Mutational analysis of an antibody Fv designed against stage V sporulation protein S

The binder, an antibody Fv, covers a surface of bacterial stage V sporulation protein S formed by the N-terminal strand, the loop and helix that follow it, and nearby parts of another helix and strand. All structures and binding outcomes described here are computed, and none has been tested by experiment.

Target sequence: MEVLRVASSSNPKSVAGAIAAVLEQDKQVELLAVGAGAVNQAVKSIAVTRGYVAPKGIELLTMIAFAKIEIDGNEKTAIKFLVEAR

Starting Fv: VH: EVQLVESGGGVVQPGRSLRLSCAASGFSLRFRALHWVRQAPGKGPEWVAVIHHDEDEKHSADSVKGRFTISRDNSFNTLYLQMNSLGPEDTAVYYCARFLEEDDVLILSSSGPFWGQGTLVTVSS VL: QSVLTQPPSVSGAPGQRVTISCTGSSSKIGRGYSVHWYQQLPGRAPKLLIFDNYRRPSGVPDRFSGSKSGTSASLAITGLQTEDEAYYYCQSYDGSEKRSVFGGGTKVTVL

Backbone model:
């Protein structure tokens, strides 16, 4: 499972490119976002990805959950987006 | 399996040009940022240029700005570096690479970043 | 010139611990960007050793570890072995220029 860590400064088009690249070889990709800004960019990126994969007839489903991750030795609560190609 | 294979290096006189190629296989470069990095003898890596997946967005190091141009051909899955006005300071092994961070997103892959094997460029009289 | 500062060399006897520092400005490591470490054997391309400050890729022995604090990061090698003699490079990200930055490299010598 490929994992993308999204930041509030991330460009949604760049994140969408990474999602599309993973989905060329796998059915699933996971996005992790800590904080409201990063969540916003993750959501936008999934929306952009729909345009990148639509010519191939691919639809995206997204499951949203909480996840705990470690950054710099500190536990953080992230929002996890499990993006699946169908 | 993911591979990056550089070619086009050689020995050239100062002031001449070379075009390097990097053939990618095992992934489409269409959606990824690709880099050229060089390493002079006995020195650490020096970033040279990047081309992002979003058309025509590219950047190069100040040391090569105006002389080197990064480009790609998505239909042949190939990255290029056009190097003009070469000088002795450009002598290095040139690598193409795919890194883990692309425009503030970290791609956590168990397959890791990929560097090509490198192609040697020697600029001498 | 490198944007991240590493010592040019460190040495240790087999079985010992060595550490390599990687220091950057507040606009790089200090801004929270991840640090990655590479091992480079002579004549080979760099190999990922540690990513995201402390994560080990599959196949990298647990005697390699990384950490990060403030504007500095560290790679530690415990139980030093002769095959660990190589160059080690740190890499981070420059958010203002949207590109990778590298350290100048550290030669590890096994005595």
């Amino acid at each position: 499972m490929e994992v993308l860590r999204v930041a509030s400064s991330s460009n949604p088009k760049s994140v969408a490119g990474a999602i599309a690249a993973v989905l060329e070889q796998d059915k699933q990709v996971e996005l992790l976002a800590v904080g409201a800004g990063a969540v916003n960019q993750a959501v936008k990126s999934i929306a952009v990805t729909r345009g990148y994969v639509a010519p191939k007839g691919i639809e995206l489903l997204t499951m949203i959950a909480f996840a705990k991750i470690e950054i710099d030795g500190n536990e953080k609560t992230a929002i996890k987006f499990l993006v699946e190609a169908r | 399996e993911v591979q990056l294979v550089e070619s086009g290096g050689g020995v050239v006189q100062p002031g001449r040009s070379l075009r390097l190629s990097c053939a990618a296989s095992g992934f489409s470069l269409r959606f990824r940022a690709l880099h050229w990095v060089r390493q002079a003898p006995g020195k650490g890596p020096e970033w040279v240029a990047v081309i992002h997946h979003d058309e025509d967005e590219k950047h190069s190091a100040d040391s090569v700005k105006g002389r080197f141009t990064i480009s790609r051909d998505n239909s042949f899955n190939t990255l290029y570096l056009q190097m003009n006005s070469l000088g002795p300071e450009d002598t290095a092994v040139y690598y193409c690479a795919r890194f883990l961070e692309e425009d503030d997103v970290l791609i956590l892959s168990s397959s890791g970043p990929f560097w090509g094997q490198g192609t040697l460029v020697t600029v001498s009289s | 010139q490198s944007v991240l500062t590493q010592p040019p060399s460190v040495s240790g006897a087999p079985g010992q611990r060595v550490t390599i520092s990687c220091t950057g400005s507040s606009s790089k490591i200090g801004r929270g960007y991840s640090v990655h470490w590479y091992q480079q054997l002579p004549g080979r391309a760099p190999k990922l050793l540690i990513f995201d400050n402390y994560r080990r890729p599959s196949g990298v022995p647990d005697r390699f570890s990384g950490s990060k604090s403030g504007t500095s990061a560290s790679l530690a090698i415990t139980g030093l072995q002769t095959e660990d003699e190589a160059y080690y490079y740190c890499q981070s990200y420059d958010g203002s220029e949207k590109r990778s930055v590298f350290g100048g490299g550290t030669k590890v010598t096994v005595l």

Binder residues carry the prefix H: (heavy chain) or L: (light chain), and target residues have no prefix. Numbering is sequential along each chain and follows no antibody scheme.

In the starting model, CDR-H3 runs along the N-terminal strand, with the backbones of H:L106 and H:L108 hydrogen-bonded to those of R5 and V3. H:V105 rests on V15, and H:I107 on L4 and A18. H:D103 and H:D104 engage the stretch from S9 to S14, and H:S109 hydrogen-bonds to E2. H:F31 and H:H53 cover the helical face around G17 and Y52, while L:D52 forms a salt bridge with R5. Each design is built on, and compared with, the best one so far, called the parent.

1. Introduced into the binder, L:D52Q gives a predicted affinity that is essentially conserved. The neutral glutamine gives up the salt bridge with R5 and finds no stable partner. The backbone of L:G32 gains hydrogen bonds to R5 and D72, which may compensate. The starting Fv remains the parent.

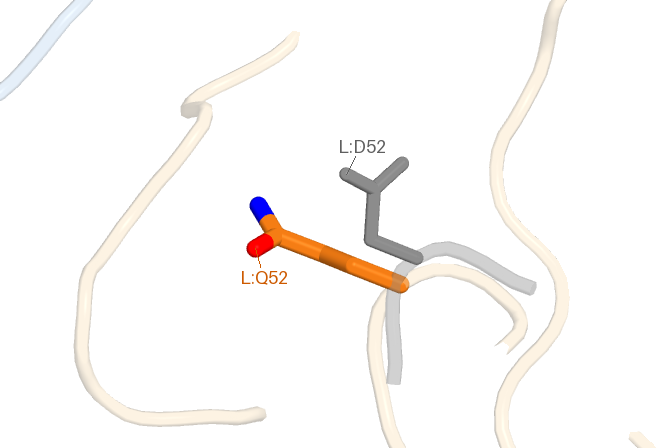
L:D52Q, with the old binder laid onto the new pose, the old side chain gray and the new one orange; target residues, blue in close-ups, are too distant to be drawn here. Throughout, dashed lines are the polar contacts of just the one model drawn; the text goes by what most predictions agree on, which may be fewer bonds.

2. Upon H:I107R+H:L108T, the complex is predicted to form less readily. H:R107 contacts L4 but no longer A18. H:T108 keeps the backbone pairing with V3 but trades nonpolar contact for a further hydrogen bond, and H:D103 loses its bond to N11. Making both neighbors polar may cost too much hydrophobic contact, although this design cannot separate their effects. The pair is discarded.

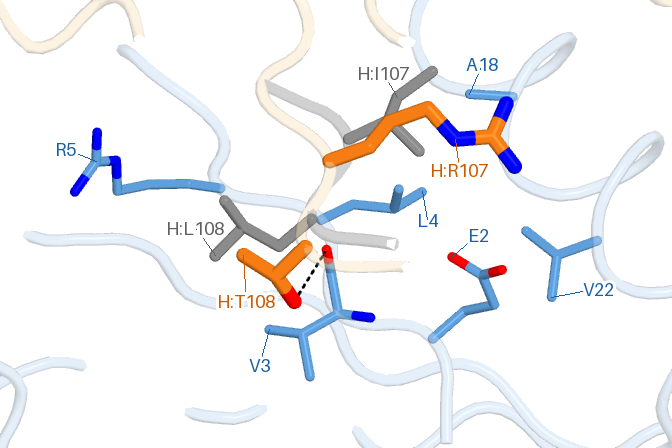
H:I107R+H:L108T with target residues E2, V3, L4, R5, A18 and V22.

3. The H:S28R variant shows about the same predicted binding. Serine only grazes E24, whereas arginine lies against it, though without forming a salt bridge. The hydrogen bond from H:H53 to Y52 is lost, perhaps offsetting the added contact. The parent stands.

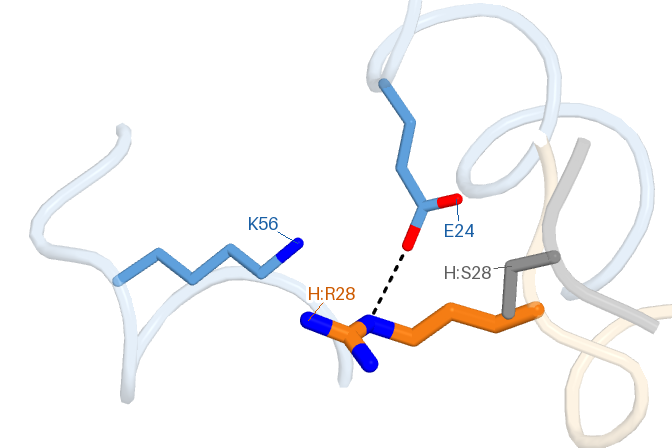
H:S28R with target residues E24 and K56.

4. As for H:F31Y+H:R32T, the modelled binder ends up binding about as well as before. Tyrosine retains the ring's contacts with G17, A20, A21, E24 and Y52 and adds a hydrogen bond to the Y52 backbone. The shorter H:T32 largely withdraws from A21. Gains and losses appear to balance, and neither mutation is kept.

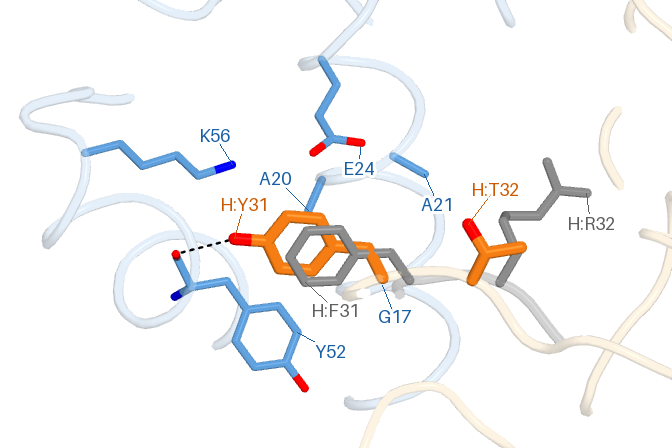
H:F31Y+H:R32T with target residues G17, A20, A21, E24, Y52 and K56.

5. Of the parent and the H:R32F variant, the better predicted binder is the parent, which is retained. Phenylalanine meets A21 as arginine does. New hydrogen bonds form elsewhere to E24, E2 and R5, while H:H53 loses its bond to Y52 and H:I107 leaves A18. These mixed changes do not clearly explain the decline.

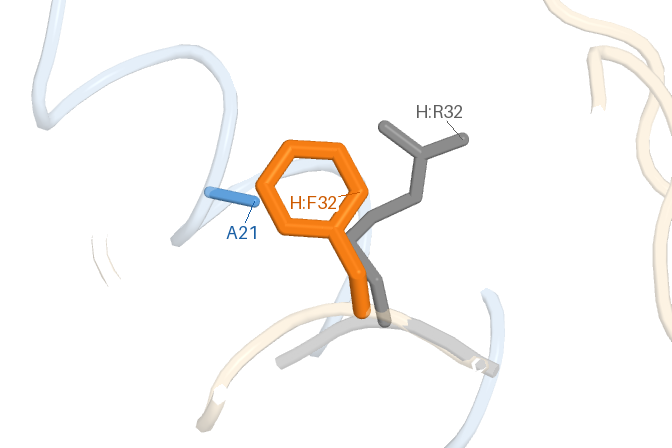
H:R32F with target residue A21.

6. The predicted effect of H:L108P on binding is strongly unfavorable. The variant cannot be placed reliably on the target, so its contacts are unknown. In the parent, leucine both rests on V3 and pairs with its backbone. Proline lacks an amide hydrogen and restricts the chain's shape, so it probably disrupts this strand pairing. The mutation is discarded.

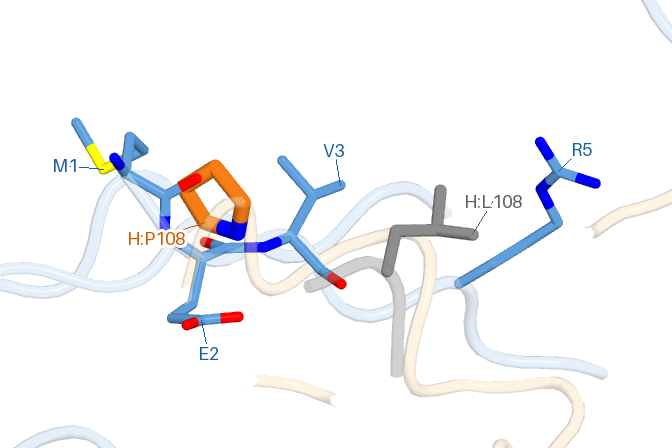
H:L108P laid onto the parent's pose, with target residues M1, E2, V3 and R5.

7. Introduced alone, H:I107R leaves the predicted affinity about where it was. Arginine keeps the L4 contact and exchanges A18 for a salt bridge with E2, its long aliphatic stem plausibly standing in for isoleucine. The loss in design 2 therefore seems to require H:L108T, by itself or in combination. The parent is unchanged.

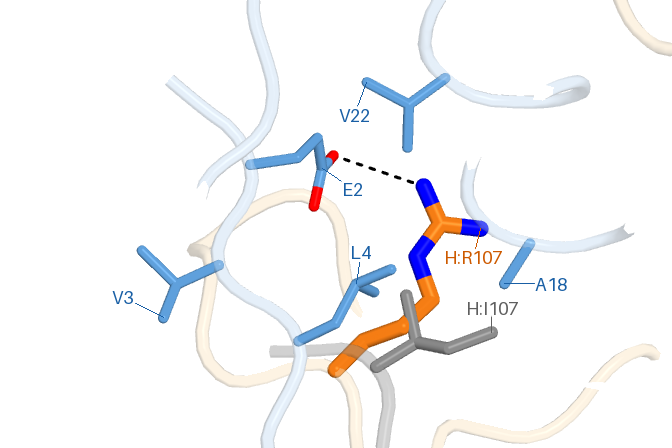
H:I107R with target residues E2, V3, L4, A18 and V22.

8. Upon H:D104L+L:K98R, the complex is predicted to form more readily. Leucine gives up aspartate's hydrogen bond to S9, but still lies against S9 and S10, keeps the backbone bond to S10 and now reaches A7. H:V105 gains contact with S14, while the bond from H:D103 to N11 and the contact of H:I107 with A18 disappear. L:K98 brushes S9, and its replacement brushes N11 and S14. Wider nonpolar coverage of the target loop may help, but neither mutation can be credited alone. This design becomes the parent.

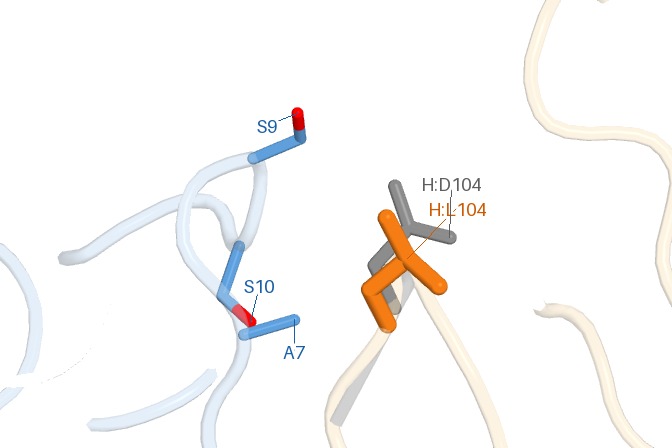
H:D104L with target residues A7, S9 and S10.

9. The L:S34H+L:N53R variant shows much poorer predicted binding. Histidine loses the hydrogen bond that serine makes to R5 in the parent. L:R53 turns a marginal contact with D72 into a salt bridge, but also brings its positive charge close to R5. Repulsion and the lost bond at R5 may outweigh the gain at D72. Both mutations are dropped.

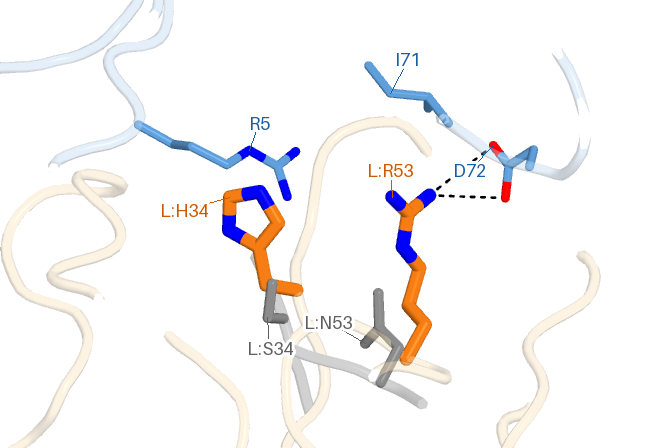
L:S34H+L:N53R with target residues R5, I71 and D72.

10. With H:F31Y+H:L108T, the binder is expected to bind about as well as before. Tyrosine covers the same helical patch as phenylalanine and hydrogen-bonds to K56. Threonine again preserves the pairing with V3 and replaces side-chain packing with a hydrogen bond. The mutations may each be neutral here or may cancel, and the parent stays.

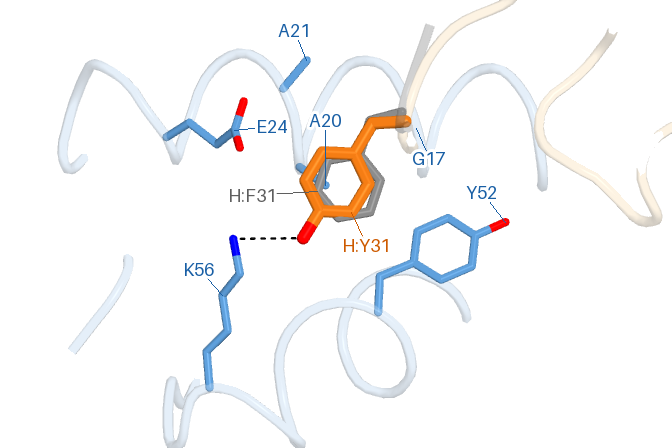
H:F31Y with target residues G17, A20, A21, E24, Y52 and K56.

11. Between the parent and the H:F31K+H:L106Q variant, the parent is predicted to be the better binder by far. No dependable model of the variant complex emerges. Lysine replaces an aromatic ring with a charge over the small, nonpolar G17, A20 and A21, and glutamine replaces a leucine that lies along R5. Either change could remove important hydrophobic contact, and neither is carried forward.

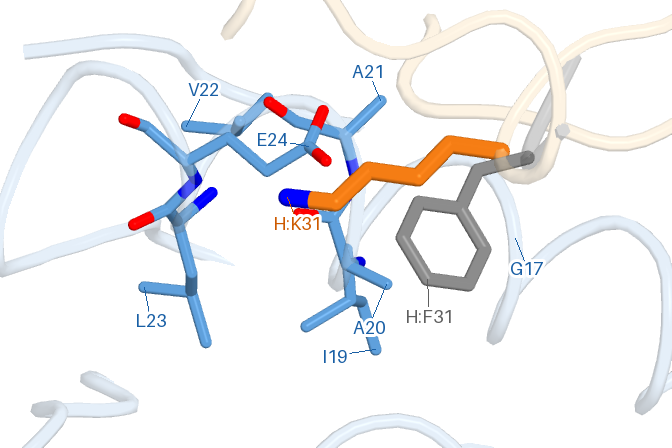
H:F31K laid onto the parent's pose, with target residues including G17, A20, A21 and E24.

12. For H:V105I, the computed effect on binding is strongly unfavorable. Isoleucine keeps valine's contacts with S14 and V15 and adds L4, so the contacts alone do not explain the result. One possibility is that the space between the target's strand and helix cannot take an extra carbon without strain. Valine is retained.

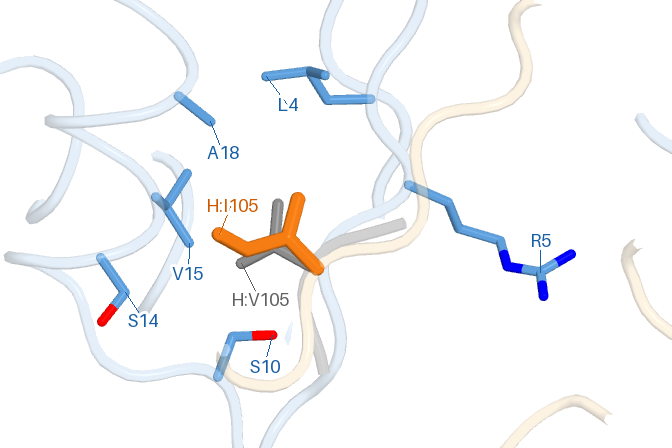
H:V105I with target residues L4, R5, S10, S14, V15 and A18.

13. Introduced together, H:R30T+H:L108T compromise the predicted affinity. H:T30 removes a positive charge from the vicinity of K56 but scarcely reaches E24. This time H:T108 loses both the backbone pairing and the packing with V3, only skimming M1, E2 and V3, and H:V105 leaves S14. The loosened strand plausibly costs more than relief of repulsion returns, although the mutations are not separated here. The parent is kept.

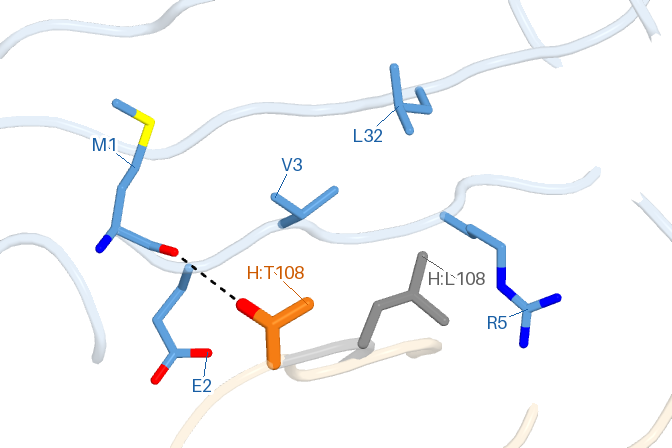
H:L108T with target residues M1, E2, V3, R5 and L32.

14. Upon H:S109R+L:Y54K, the modelled complex forms far less readily. Despite its complementary charge, H:R109 makes only glancing contact with E2, where serine forms a hydrogen bond. L:K54 loses tyrosine's bond to the E70 backbone and has no lasting contact. The salt bridge from L:D52 to R5 also disappears. These long cationic side chains seem to sacrifice well-placed polar contacts without replacing them, and both are rejected.

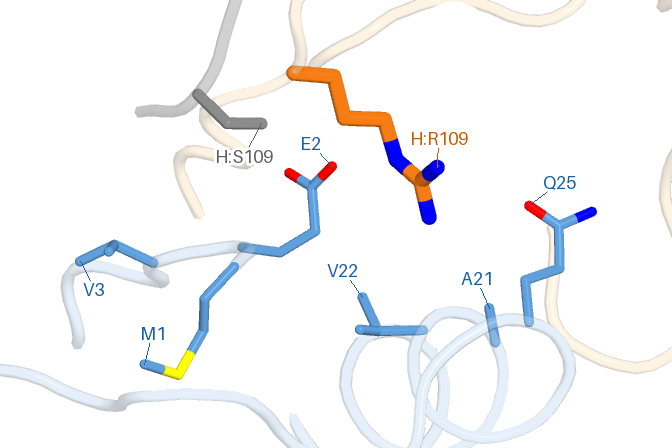
H:S109R with target residues M1, E2, V3, A21, V22 and Q25.

15. The H:L104I+H:S111L variant shows poorer predicted binding. H:I104 abandons A7, S9 and S10, including the backbone bond, and moves onto V15. H:V105 in turn leaves S14 and V15 to pair with R5. H:111 remains peripheral, near A21 instead of E2. The pattern suggests that CDR-H3 slips along the target, possibly because of the β-branched isoleucine, though that mutation is not isolated. The parent stands.

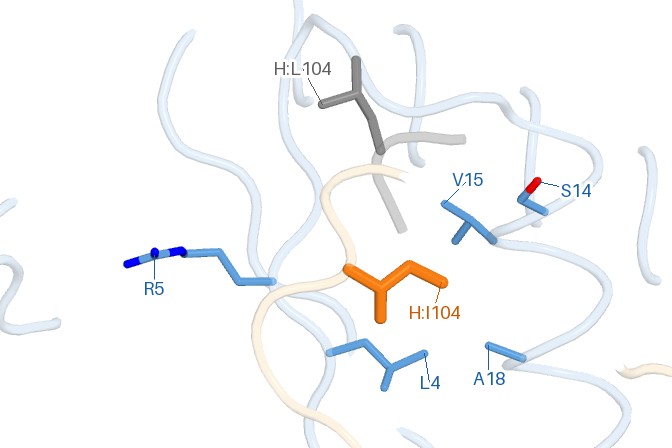
H:L104I, with the old binder laid onto the new pose, and target residues L4, R5, S14, V15 and A18.

16. As for H:I107M, the binder ends up with better predicted binding. Methionine keeps the contact with L4 and extends to E2, and the backbone of H:S109 gains a hydrogen bond to E2. A flexible, unbranched, uncharged side chain may let this segment settle more closely against the strand. This design becomes the parent.

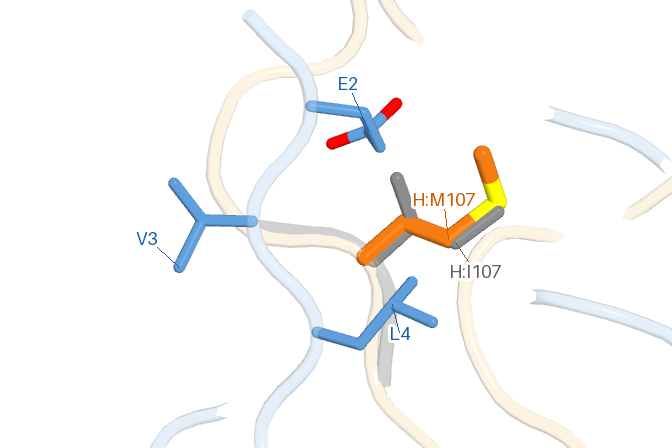
H:I107M with target residues E2, V3 and L4.

17. Of the parent and the H:F31Y+H:L104G variant, the better predicted binder is the variant. Tyrosine contacts the same residues as phenylalanine. Glycine gives up leucine's contacts with A7, S9 and S10 but keeps the backbone bond to S10, and H:V105 now reaches L4. Since H:F31Y accompanies no gain in designs 4 and 10, added backbone freedom at H:104 is a plausible explanation, though not an isolated one. Both mutations pass into the new parent.

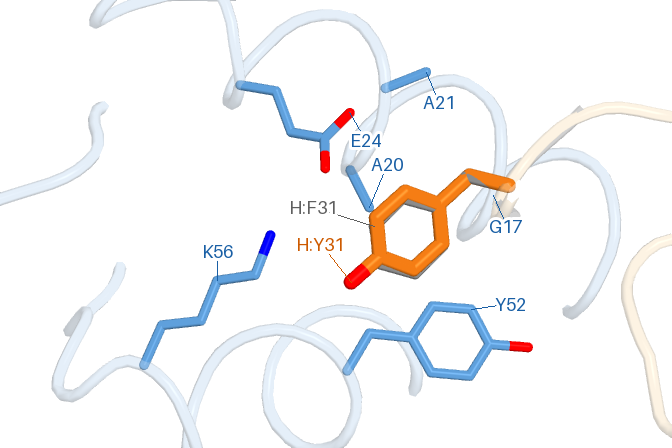
H:F31Y with target residues G17, A20, A21, E24, Y52 and K56.

18. The effect of H:G104Y on binding is computed to be strongly unfavorable. Tyrosine keeps the backbone bond to S10 and adds contact with S9 and S10, and H:S28 gains hydrogen bonding to E24, but H:V105 loses L4. The bulky ring, or the loss of glycine's flexibility, may keep the neighboring valine from seating fully. Glycine is retained.

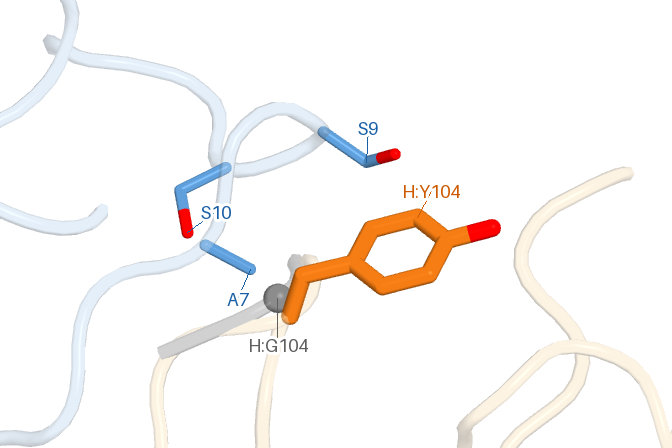
H:G104Y with target residues A7, S9 and S10.

The best design overall is design 17, which differs from the starting Fv by H:F31Y+H:D104G+H:I107M+L:K98R. Its predicted binding is far better than that of the start, and its interface is modelled with confidence. In this model, L:R98 hydrogen-bonds to S14.

Final Fv: VH: EVQLVESGGGVVQPGRSLRLSCAASGFSLRYRALHWVRQAPGKGPEWVAVIHHDEDEKHSADSVKGRFTISRDNSFNTLYLQMNSLGPEDTAVYYCARFLEEDGVLMLSSSGPFWGQGTLVTVSS VL: QSVLTQPPSVSGAPGQRVTISCTGSSSKIGRGYSVHWYQQLPGRAPKLLIFDNYRRPSGVPDRFSGSKSGTSASLAITGLQTEDEAYYYCQSYDGSERRSVFGGGTKVTVL

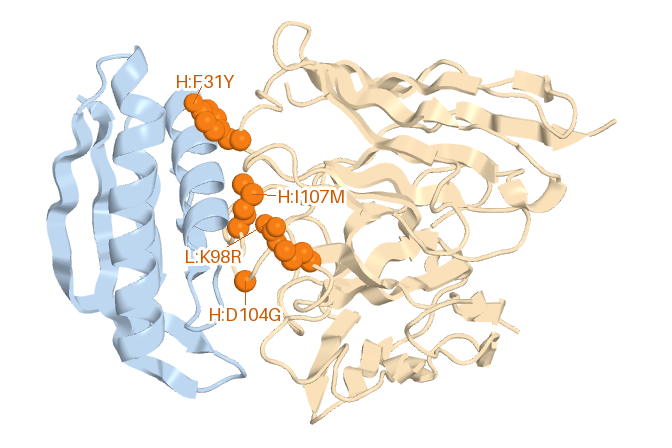
The final complex, with the target pale blue, the binder pale orange and the side chains that differ from the start shown as orange spheres.

The predictions favor a binder whose CDR-H3 pairs backbone to backbone with V3 and R5, through leucines at H:108 and H:106. Along this segment, fit appears to matter more than added contact. Valine is much preferred to isoleucine at H:105, against L4 and V15, and methionine is the best of the residues tried at H:107, against E2 and L4. H:104 is best served by a residue that keeps the backbone bond to S10 without disturbing its neighbor: glycine and leucine each appear in an improved design, whereas tyrosine fares far worse than glycine.

On the helical face, the models favor an aromatic ring at H:31 over G17, A20, A21 and Y52, alongside the unvaried H:H53, and arginine over phenylalanine at H:32. The favored design also has polar contacts from H:S109 to E2, from H:D103 and L:R98 to S14, and from L:Y54 to the E70 backbone. The salt bridge from L:D52 to R5 appears replaceable.

The predictions argue against proline at H:108, and threonine there appears only in neutral or poorer designs. On the evidence of paired mutations, they also discourage charged or polar replacements at H:31 and H:106, added positive charge beside R5, and trading established hydrogen bonds for long basic side chains merely because an acidic target residue is near.